User: The target is tRNA-specific adenosine deaminase from Verrucomicrobiota: MQTTRKPAPECPFEKRFPSQLLRDDTFFMTLAYNQAIDAWRRGEVPVGAVIEREGEIVALAHNTVENSRDPTAHAELLAITQAARALGDWRLEGCTLYVTKEPCPMCSGAVLMSRLKRVCYAVRDPKMGCLGGASDLNAIPTINHHLEISAGEIMEEDCRVLLQTFFRLKR

The starting minibinder is: QKKESEDEILKRVLQMLNDQDLSGGSSGSSSSISFSDLKSPEFKKFRAKYLKDNNLDPDLDSSIFLAVRAYKKYLAAQ

A model of the two together, with the target as the first chain:
């Protein structure tokens, strides 16, 4: 008996190109959502990240764990590395991270270490999220940097449907 | 699954970067980059090296965005 596995399913969602007139949270989360679509198209879990500073795009990244064969190649980590290179400083002061899914323990720690001003995430992760979901590393009282956190208010349903559909269709 | 052409990606990236210059976060040199600059052999050579040195996938629009931004910085520093 023999079964043949089909290629990863085509992404049924399309990128969105928001107006440049107002670069608000929705603008930058839409760019992160587009990165998540690129992740899907590459056979990756569809998580995308964007780092912004003073209205400028500093980093654009998506999950590449499978294609890099690297368990740490999460959208957030890749975006932080890109931003540090672009700004010439490991301290990402004044920057906001937009990510389509709540950071895991690893990425939550990386976000704190990077001195980001703010994190905005779309989909809460009650199992693995560490900026309010399963735990909150930002609430540790002795750390020397604390983030502003915006959880679940910007594009939560869009990013949730993207993730849920990916896992449903992958089977 | 709809596929965006390279020219469409380059134009969108160019608009994104030029709109950053218009946001008022930058003053000084408005050494804007044109679409024809991004079709030049000089940029293509720069892009290929940049993508290789940073282990970036050449087919992603984020890779192209980063390469174009790096090229703008490179030109401004000459």
């Amino acid at each position: 008996m023999q079964t043949t596995r089909k290629p990863a399913p085509e992404c049924p969602f399309e990128k969105r190109f928001p107006s440049q007139l107002l670069r608000d949270d929705t603008f930058f989360m839409t760019l992160a959502y587009n990165q998540a679509i690129d992740a899907w198209r590459r056979g990756e879990v569809p998580v995308g990240a964007v780092i912004e500073r003073e209205g400028e795009i500093v980093a654009l990244a998506h999950n590449t764990v499978e294609n890099s064969r690297d368990p740490t190649a999460h959208a957030e980590l890749l975006a932080i590395t890109q931003a540090a290179r672009a700004l010439g400083d490991w301290r990402l002061e004044g920057c906001t991270l937009y990510v389509t899914k709540e950071p895991c323990p690893m990425c939550s720690g990386a976000v704190l270490m990077s001195r980001l001003k703010r994190v905005c995430y779309a989909v809460r992760d009650p199992k693995m999220g560490c900026l309010g979901g399963a735990s909150d590393l930002n609430a540790i009282p002795t750390i020397n940097h604390h983030l502003e956190i915006s959880a679940g208010e910007i594009m939560e349903e869009d990013c949730r449907v993207l993730l849920q559909t990916f896992f449903r269709l992958k089977r | 699954q709809k596929k965006e052409s390279e020219d469409e990606i380059l134009k969108r990236v160019l608009q994104m970067l030029n709109d950053q210059d218009l946001s008022g976060g930058s003053s000084g040199s408005s050494s804007s980059i044109s679409f024809s600059d991004l079709k030049s052999p000089e940029f293509k050579k720069f892009r290929a090296k940049y993508l290789k040195d940073n282990n970036l996938d050449p087919d992603l629009d984020s890779s192209i965005f980063l390469a174009v931004r790096a090229y703008k910085k490179y030109l401004a520093a000459q």

All structures and binding outcomes here are computed predictions, not measurements.

Which direction does binding move with S62E in the binder?

Advisor: Sharply downward, in the prediction. Binder S62, in helix 4, rests against target L60, whereas the glutamate variant has no reliable docked position. A longer, charged side chain probably fits poorly beside that leucine. The starting design remains the parent, the best so far.

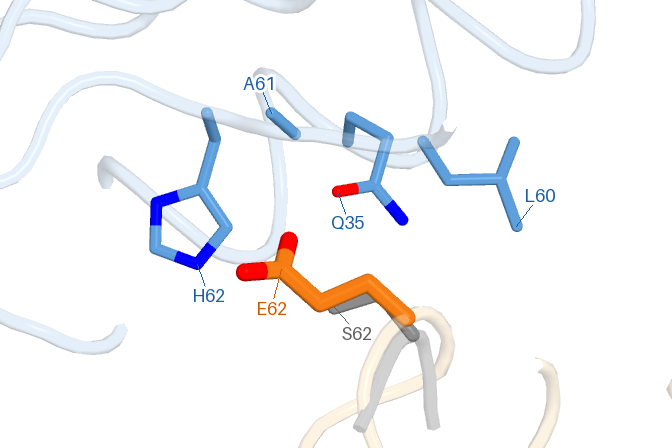
S62E near target Q35, L60 and H62, with the old side chain gray, the new one orange and target residues blue. Here and below, any dashes link polar atoms that lie close in one sampled model; some don't hold up in repeat predictions, and the text doesn't count them.

User: Would D61Y make the binder better?

Advisor: Probably not; it looks worse. Binder D61, in helix 4, forms a salt bridge with target K15, though it lies near the like-charged target D38. Tyrosine leans on target L60 instead, and binder M16 gains contact with target Q20. The added packing apparently cannot replace the charge pair.

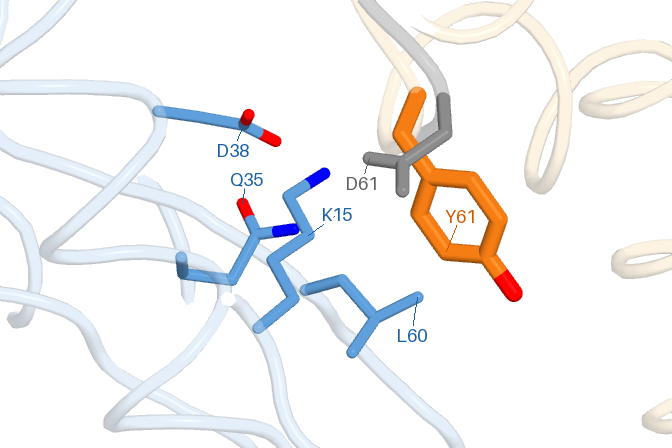
D61Y with target K15, D38 and L60.

User: Before I order Q20K, does it hurt binding?

Advisor: No, it is predicted to help, and it becomes the parent. Binder Q20, in a loop, touches target E56 and I57 and hydrogen-bonds to the latter's backbone, while lysine only grazes E56. However, the binder shifts, giving up contacts with target H62, Q82 and R85. Binder E4 now forms salt bridges with target K15 and R41, and binder R12 meets target K15. The gain may come from this rearrangement.

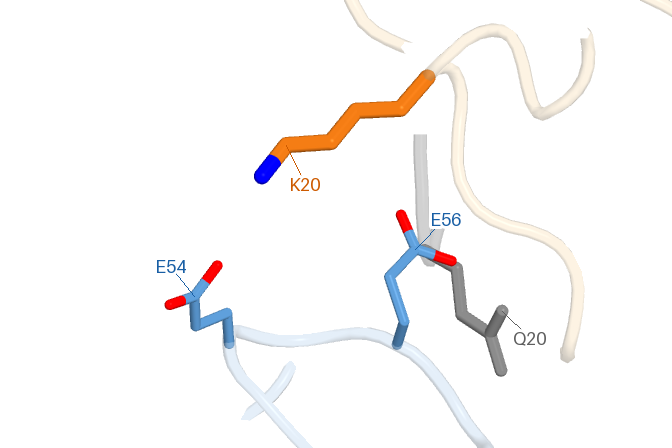
Q20K near target E54 and E56, with the old binder overlaid on the new pose.

User: What is the expected outcome of D57Q?

Advisor: Likely comparable to the parent, which stays. Binder loop residue D57 forms a salt bridge with target R42. Glutamine loses the charge but still lies against that arginine, which seems to suffice.

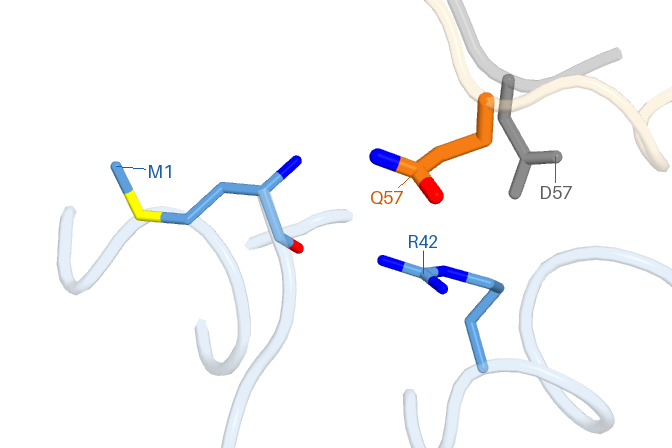
D57Q with target M1 and R42.

User: How should a variant with Q15V and S62A rank against the parent?

Advisor: Above it in predicted binding, so both swaps carry forward. In binder helix 1, V15 keeps glutamine's contacts with target F17, P18 and Q20, and adds a hydrogen bond from its backbone to target R23. Binder A62 touches target L60, as serine does. Both new side chains plausibly suit their nonpolar neighbors, but this variant cannot separate their effects.

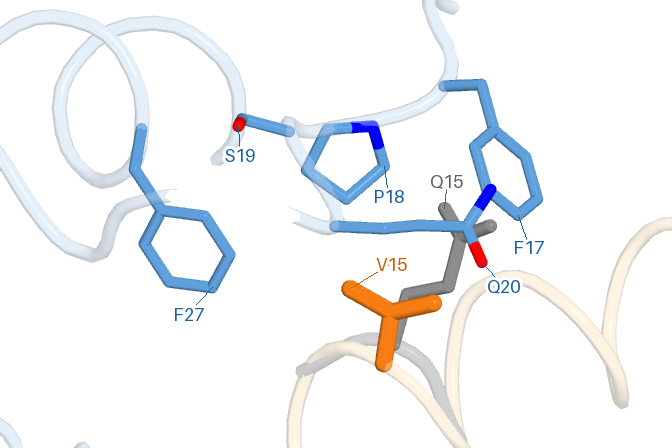
Q15V with target F17, P18, Q20 and F27.

User: Which way does binding move with E4D?

Advisor: Upward, as modelled, making this the new parent. Either acid at this binder loop position pairs with target K15 and R41 while sitting near target E14. Elsewhere, binder D61 loses a backbone hydrogen bond to target D38. The shorter side chain may hold its charge more favorably, but the contacts don't explain the gain.

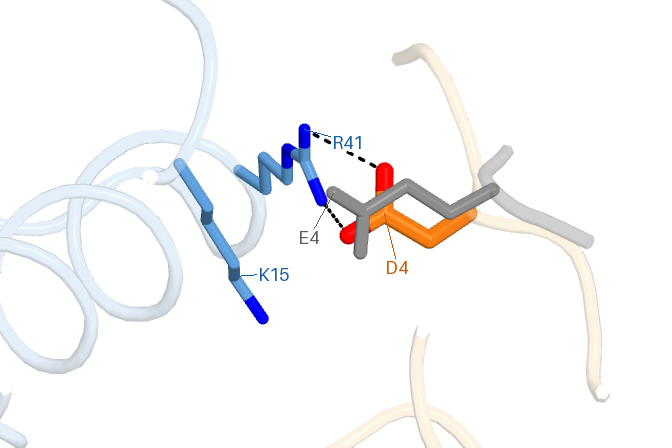
E4D with target K15 and R41.

User: Would F65L improve the binder?

Advisor: Probably not; it looks unchanged, so phenylalanine stays. Binder F65, in helix 4, sits against target I57 and L60, which leucine only brushes. Binder M16 also loses its packing against target L60, and binder D61 against target K15. Looser packing here appears tolerable.

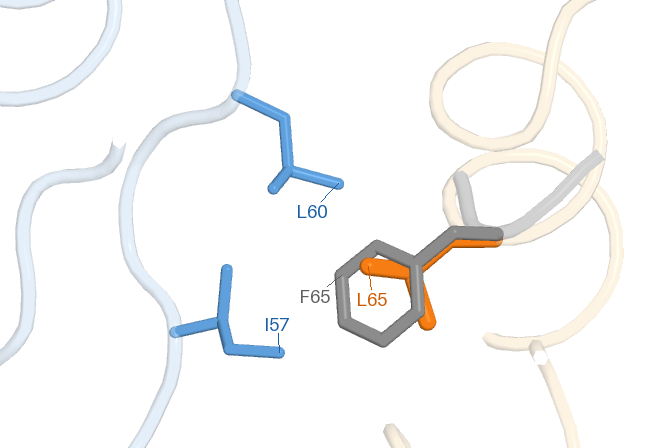
F65L with target I57 and L60.

User: Before D4L goes on the order sheet, does it hurt binding?

Advisor: Yes, binding is expected to suffer. Binder D4 bridges to target K15 and R41, while leucine finds no lasting partner. Binder M16 also loses target L31 and L60, although binder L66 gains target Q82. The likely cause is that a hydrocarbon side chain cannot pair with those positive charges.

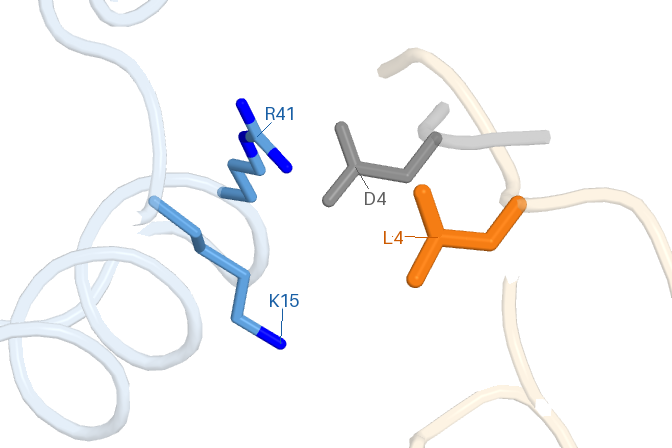
D4L with target K15 and R41.

User: Report the expected outcome of A62S.

Advisor: Likely comparable to the parent, so alanine stays. Both residues touch target L60. Since restoring serine has no clear cost, Q15V probably supplies most of the earlier double swap's gain.

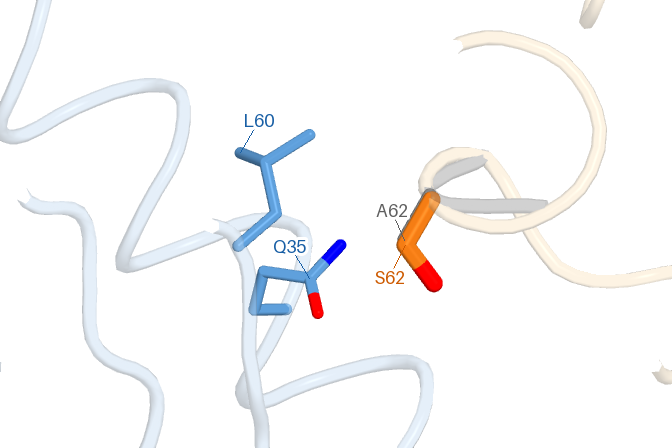
A62S with target Q35 and L60.

User: Where should D57E rank?

Advisor: Level with the parent in the prediction, so it isn't kept. Glutamate preserves the salt bridge to target R42 and adds packing against it. With aspartate, glutamate and glutamine all faring alike, binder position 57 seems permissive about length and charge.

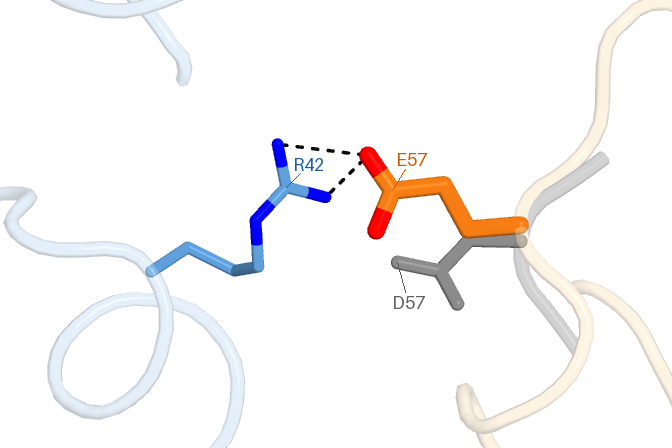
D57E with target R42.

User: Which direction does binding move with D61E and A62V together?

Advisor: Nowhere; predicted binding stays flat, and the parent stands. Binder E61 keeps the salt bridge to target K15 but stops packing against it. It remains near the charge of target D38 and gains a backbone hydrogen bond to that residue. Binder V62 meets target L60, like alanine, and binder V15 picks up target F27. A longer acid and a modestly larger nonpolar group seem acceptable, at least together.

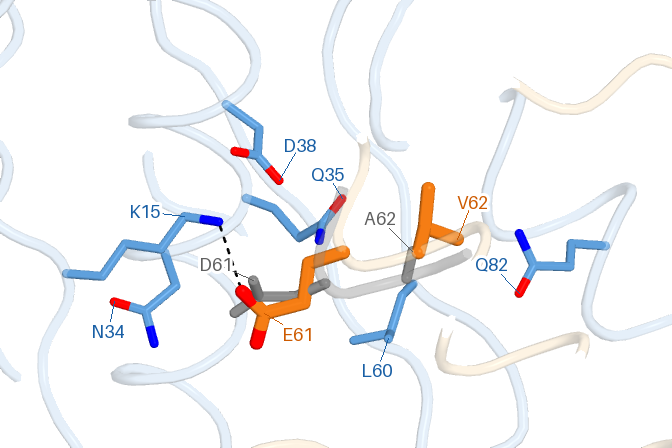
D61E and A62V with target K15, D38 and L60.

User: Would K11F with D61A make a better binder?

Advisor: Probably not; it looks far worse. In the parent, binder K11 in helix 1 lies against target F17, and binder D61 pairs with target K15. The variant cannot be placed on the target with confidence. Losing that salt bridge would fit the D61Y result, but the bulky phenylalanine may also contribute, so neither swap takes the blame alone.

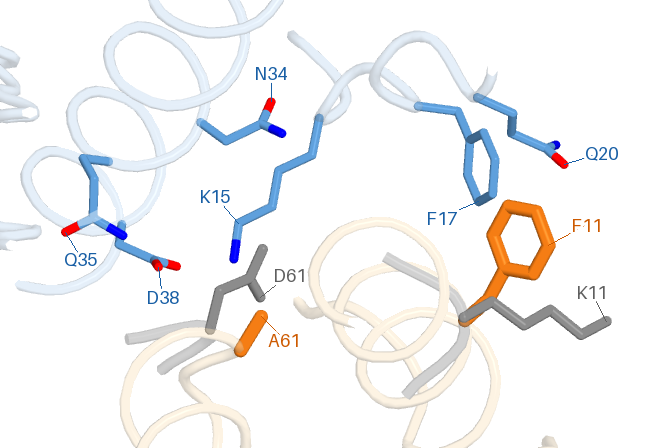
K11F and D61A overlaid on the parent's pose, near target K15, F17 and D38.

User: If I order D4G, should I expect it to hurt binding?

Advisor: Yes, predicted binding suffers. Glycine loses both of aspartate's salt bridges and makes no stable contact. Binder Q1 also lets go of target P9, E10 and C11, and new backbone hydrogen bonds from binder L17 and D61 apparently don't compensate. Extra flexibility may matter, but the missing negative charge is what this variant shares with D4L.

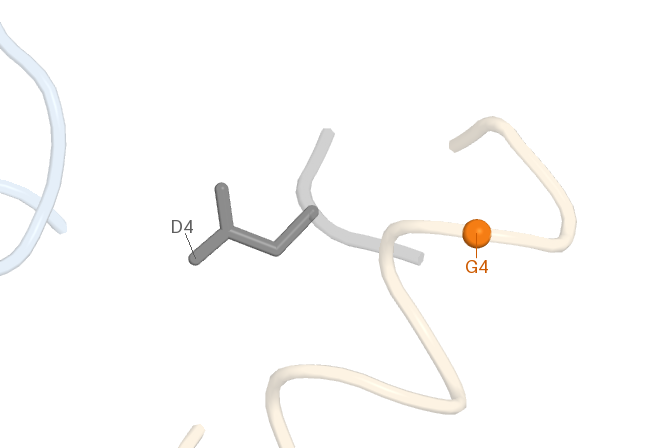
D4G, with the old binder overlaid on the new pose and no target residue near enough to draw.

User: Give the expected outcome of N18A.

Advisor: Likely comparable, leaving the parent in place. Binder loop residue N18 touches target R23 and E56 and hydrogen-bonds to the latter. Alanine retains only the packing against E56, while the backbone of binder L17 gains a hydrogen bond to target R23. The lost contacts may be minor, or offset by the new one.

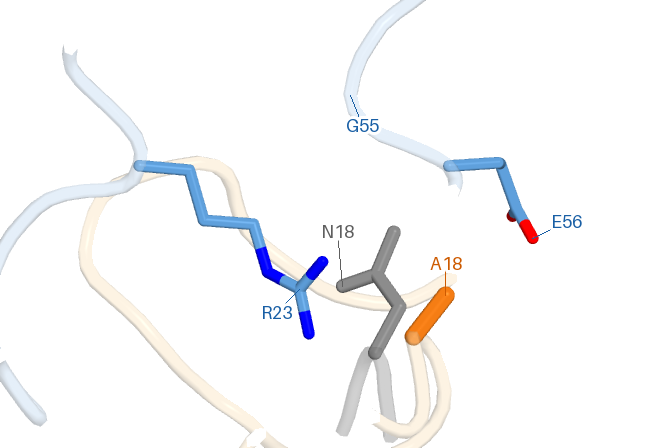
N18A with target R23, G55 and E56.

User: How does K20Q rank against the parent?

Advisor: Level with it, as computed, so lysine stays. Binder K20 only skims target E56, and the restored glutamine has no persistent contact. This suggests that the earlier Q20K gain reflects the shifted pose, and that the present design no longer needs the lysine.

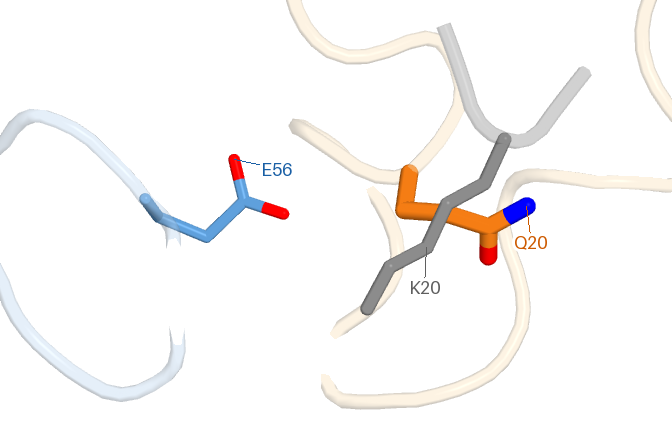
K20Q near target E56, with the old binder overlaid on the new pose.

User: Which way does binding go with R69L?

Advisor: It is predicted to stay flat, and the parent is retained. Binder R69, in helix 4, hydrogen-bonds to the backbone of target I57. Leucine's side chain cannot do so and settles on no other partner, so that bond appears dispensable.

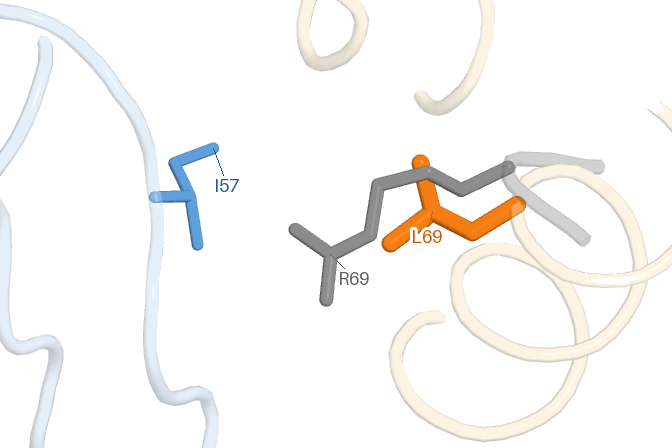
R69L with target I57.

User: Which design is best overall?

Advisor: The one carrying E4D, Q15V, Q20K and S62A, which has a confidently modelled interface and ranks far above the start in predicted binding: QKKDSEDEILKRVLVMLNDKDLSGGSSGSSSSISFSDLKSPEFKKFRAKYLKDNNLDPDLDASIFLAVRAYKKYLAAQ

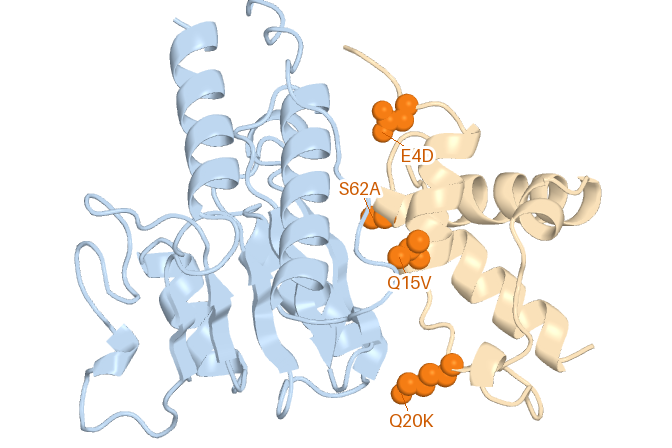
The final complex, with the target pale blue, the binder pale orange and side chains that differ from the start as orange spheres.

User: What does this target want from a binder?

Advisor: The predictions favor acidic side chains facing target K15 and R41. Binder position 4 reaches both and does best with aspartate. Binder position 61 pairs with target K15 through aspartate, or through glutamate when tried alongside A62V.

They also favor compact nonpolar packing, probably including valine at binder position 15 against target F17 and P18, with a small, uncharged residue at position 62 beside target L60. Binder M16 covers target L31, I57 and L60, and binder Q1 holds the backbone of target A8, P9 and C11, though no swap tests either. Binder positions 18, 57, 65 and 69 tolerate the swaps tried, as does position 20 in the final design.

The changes to avoid are removing the acid at binder position 4, putting tyrosine at 61 or glutamate at 62, and combining K11F with D61A.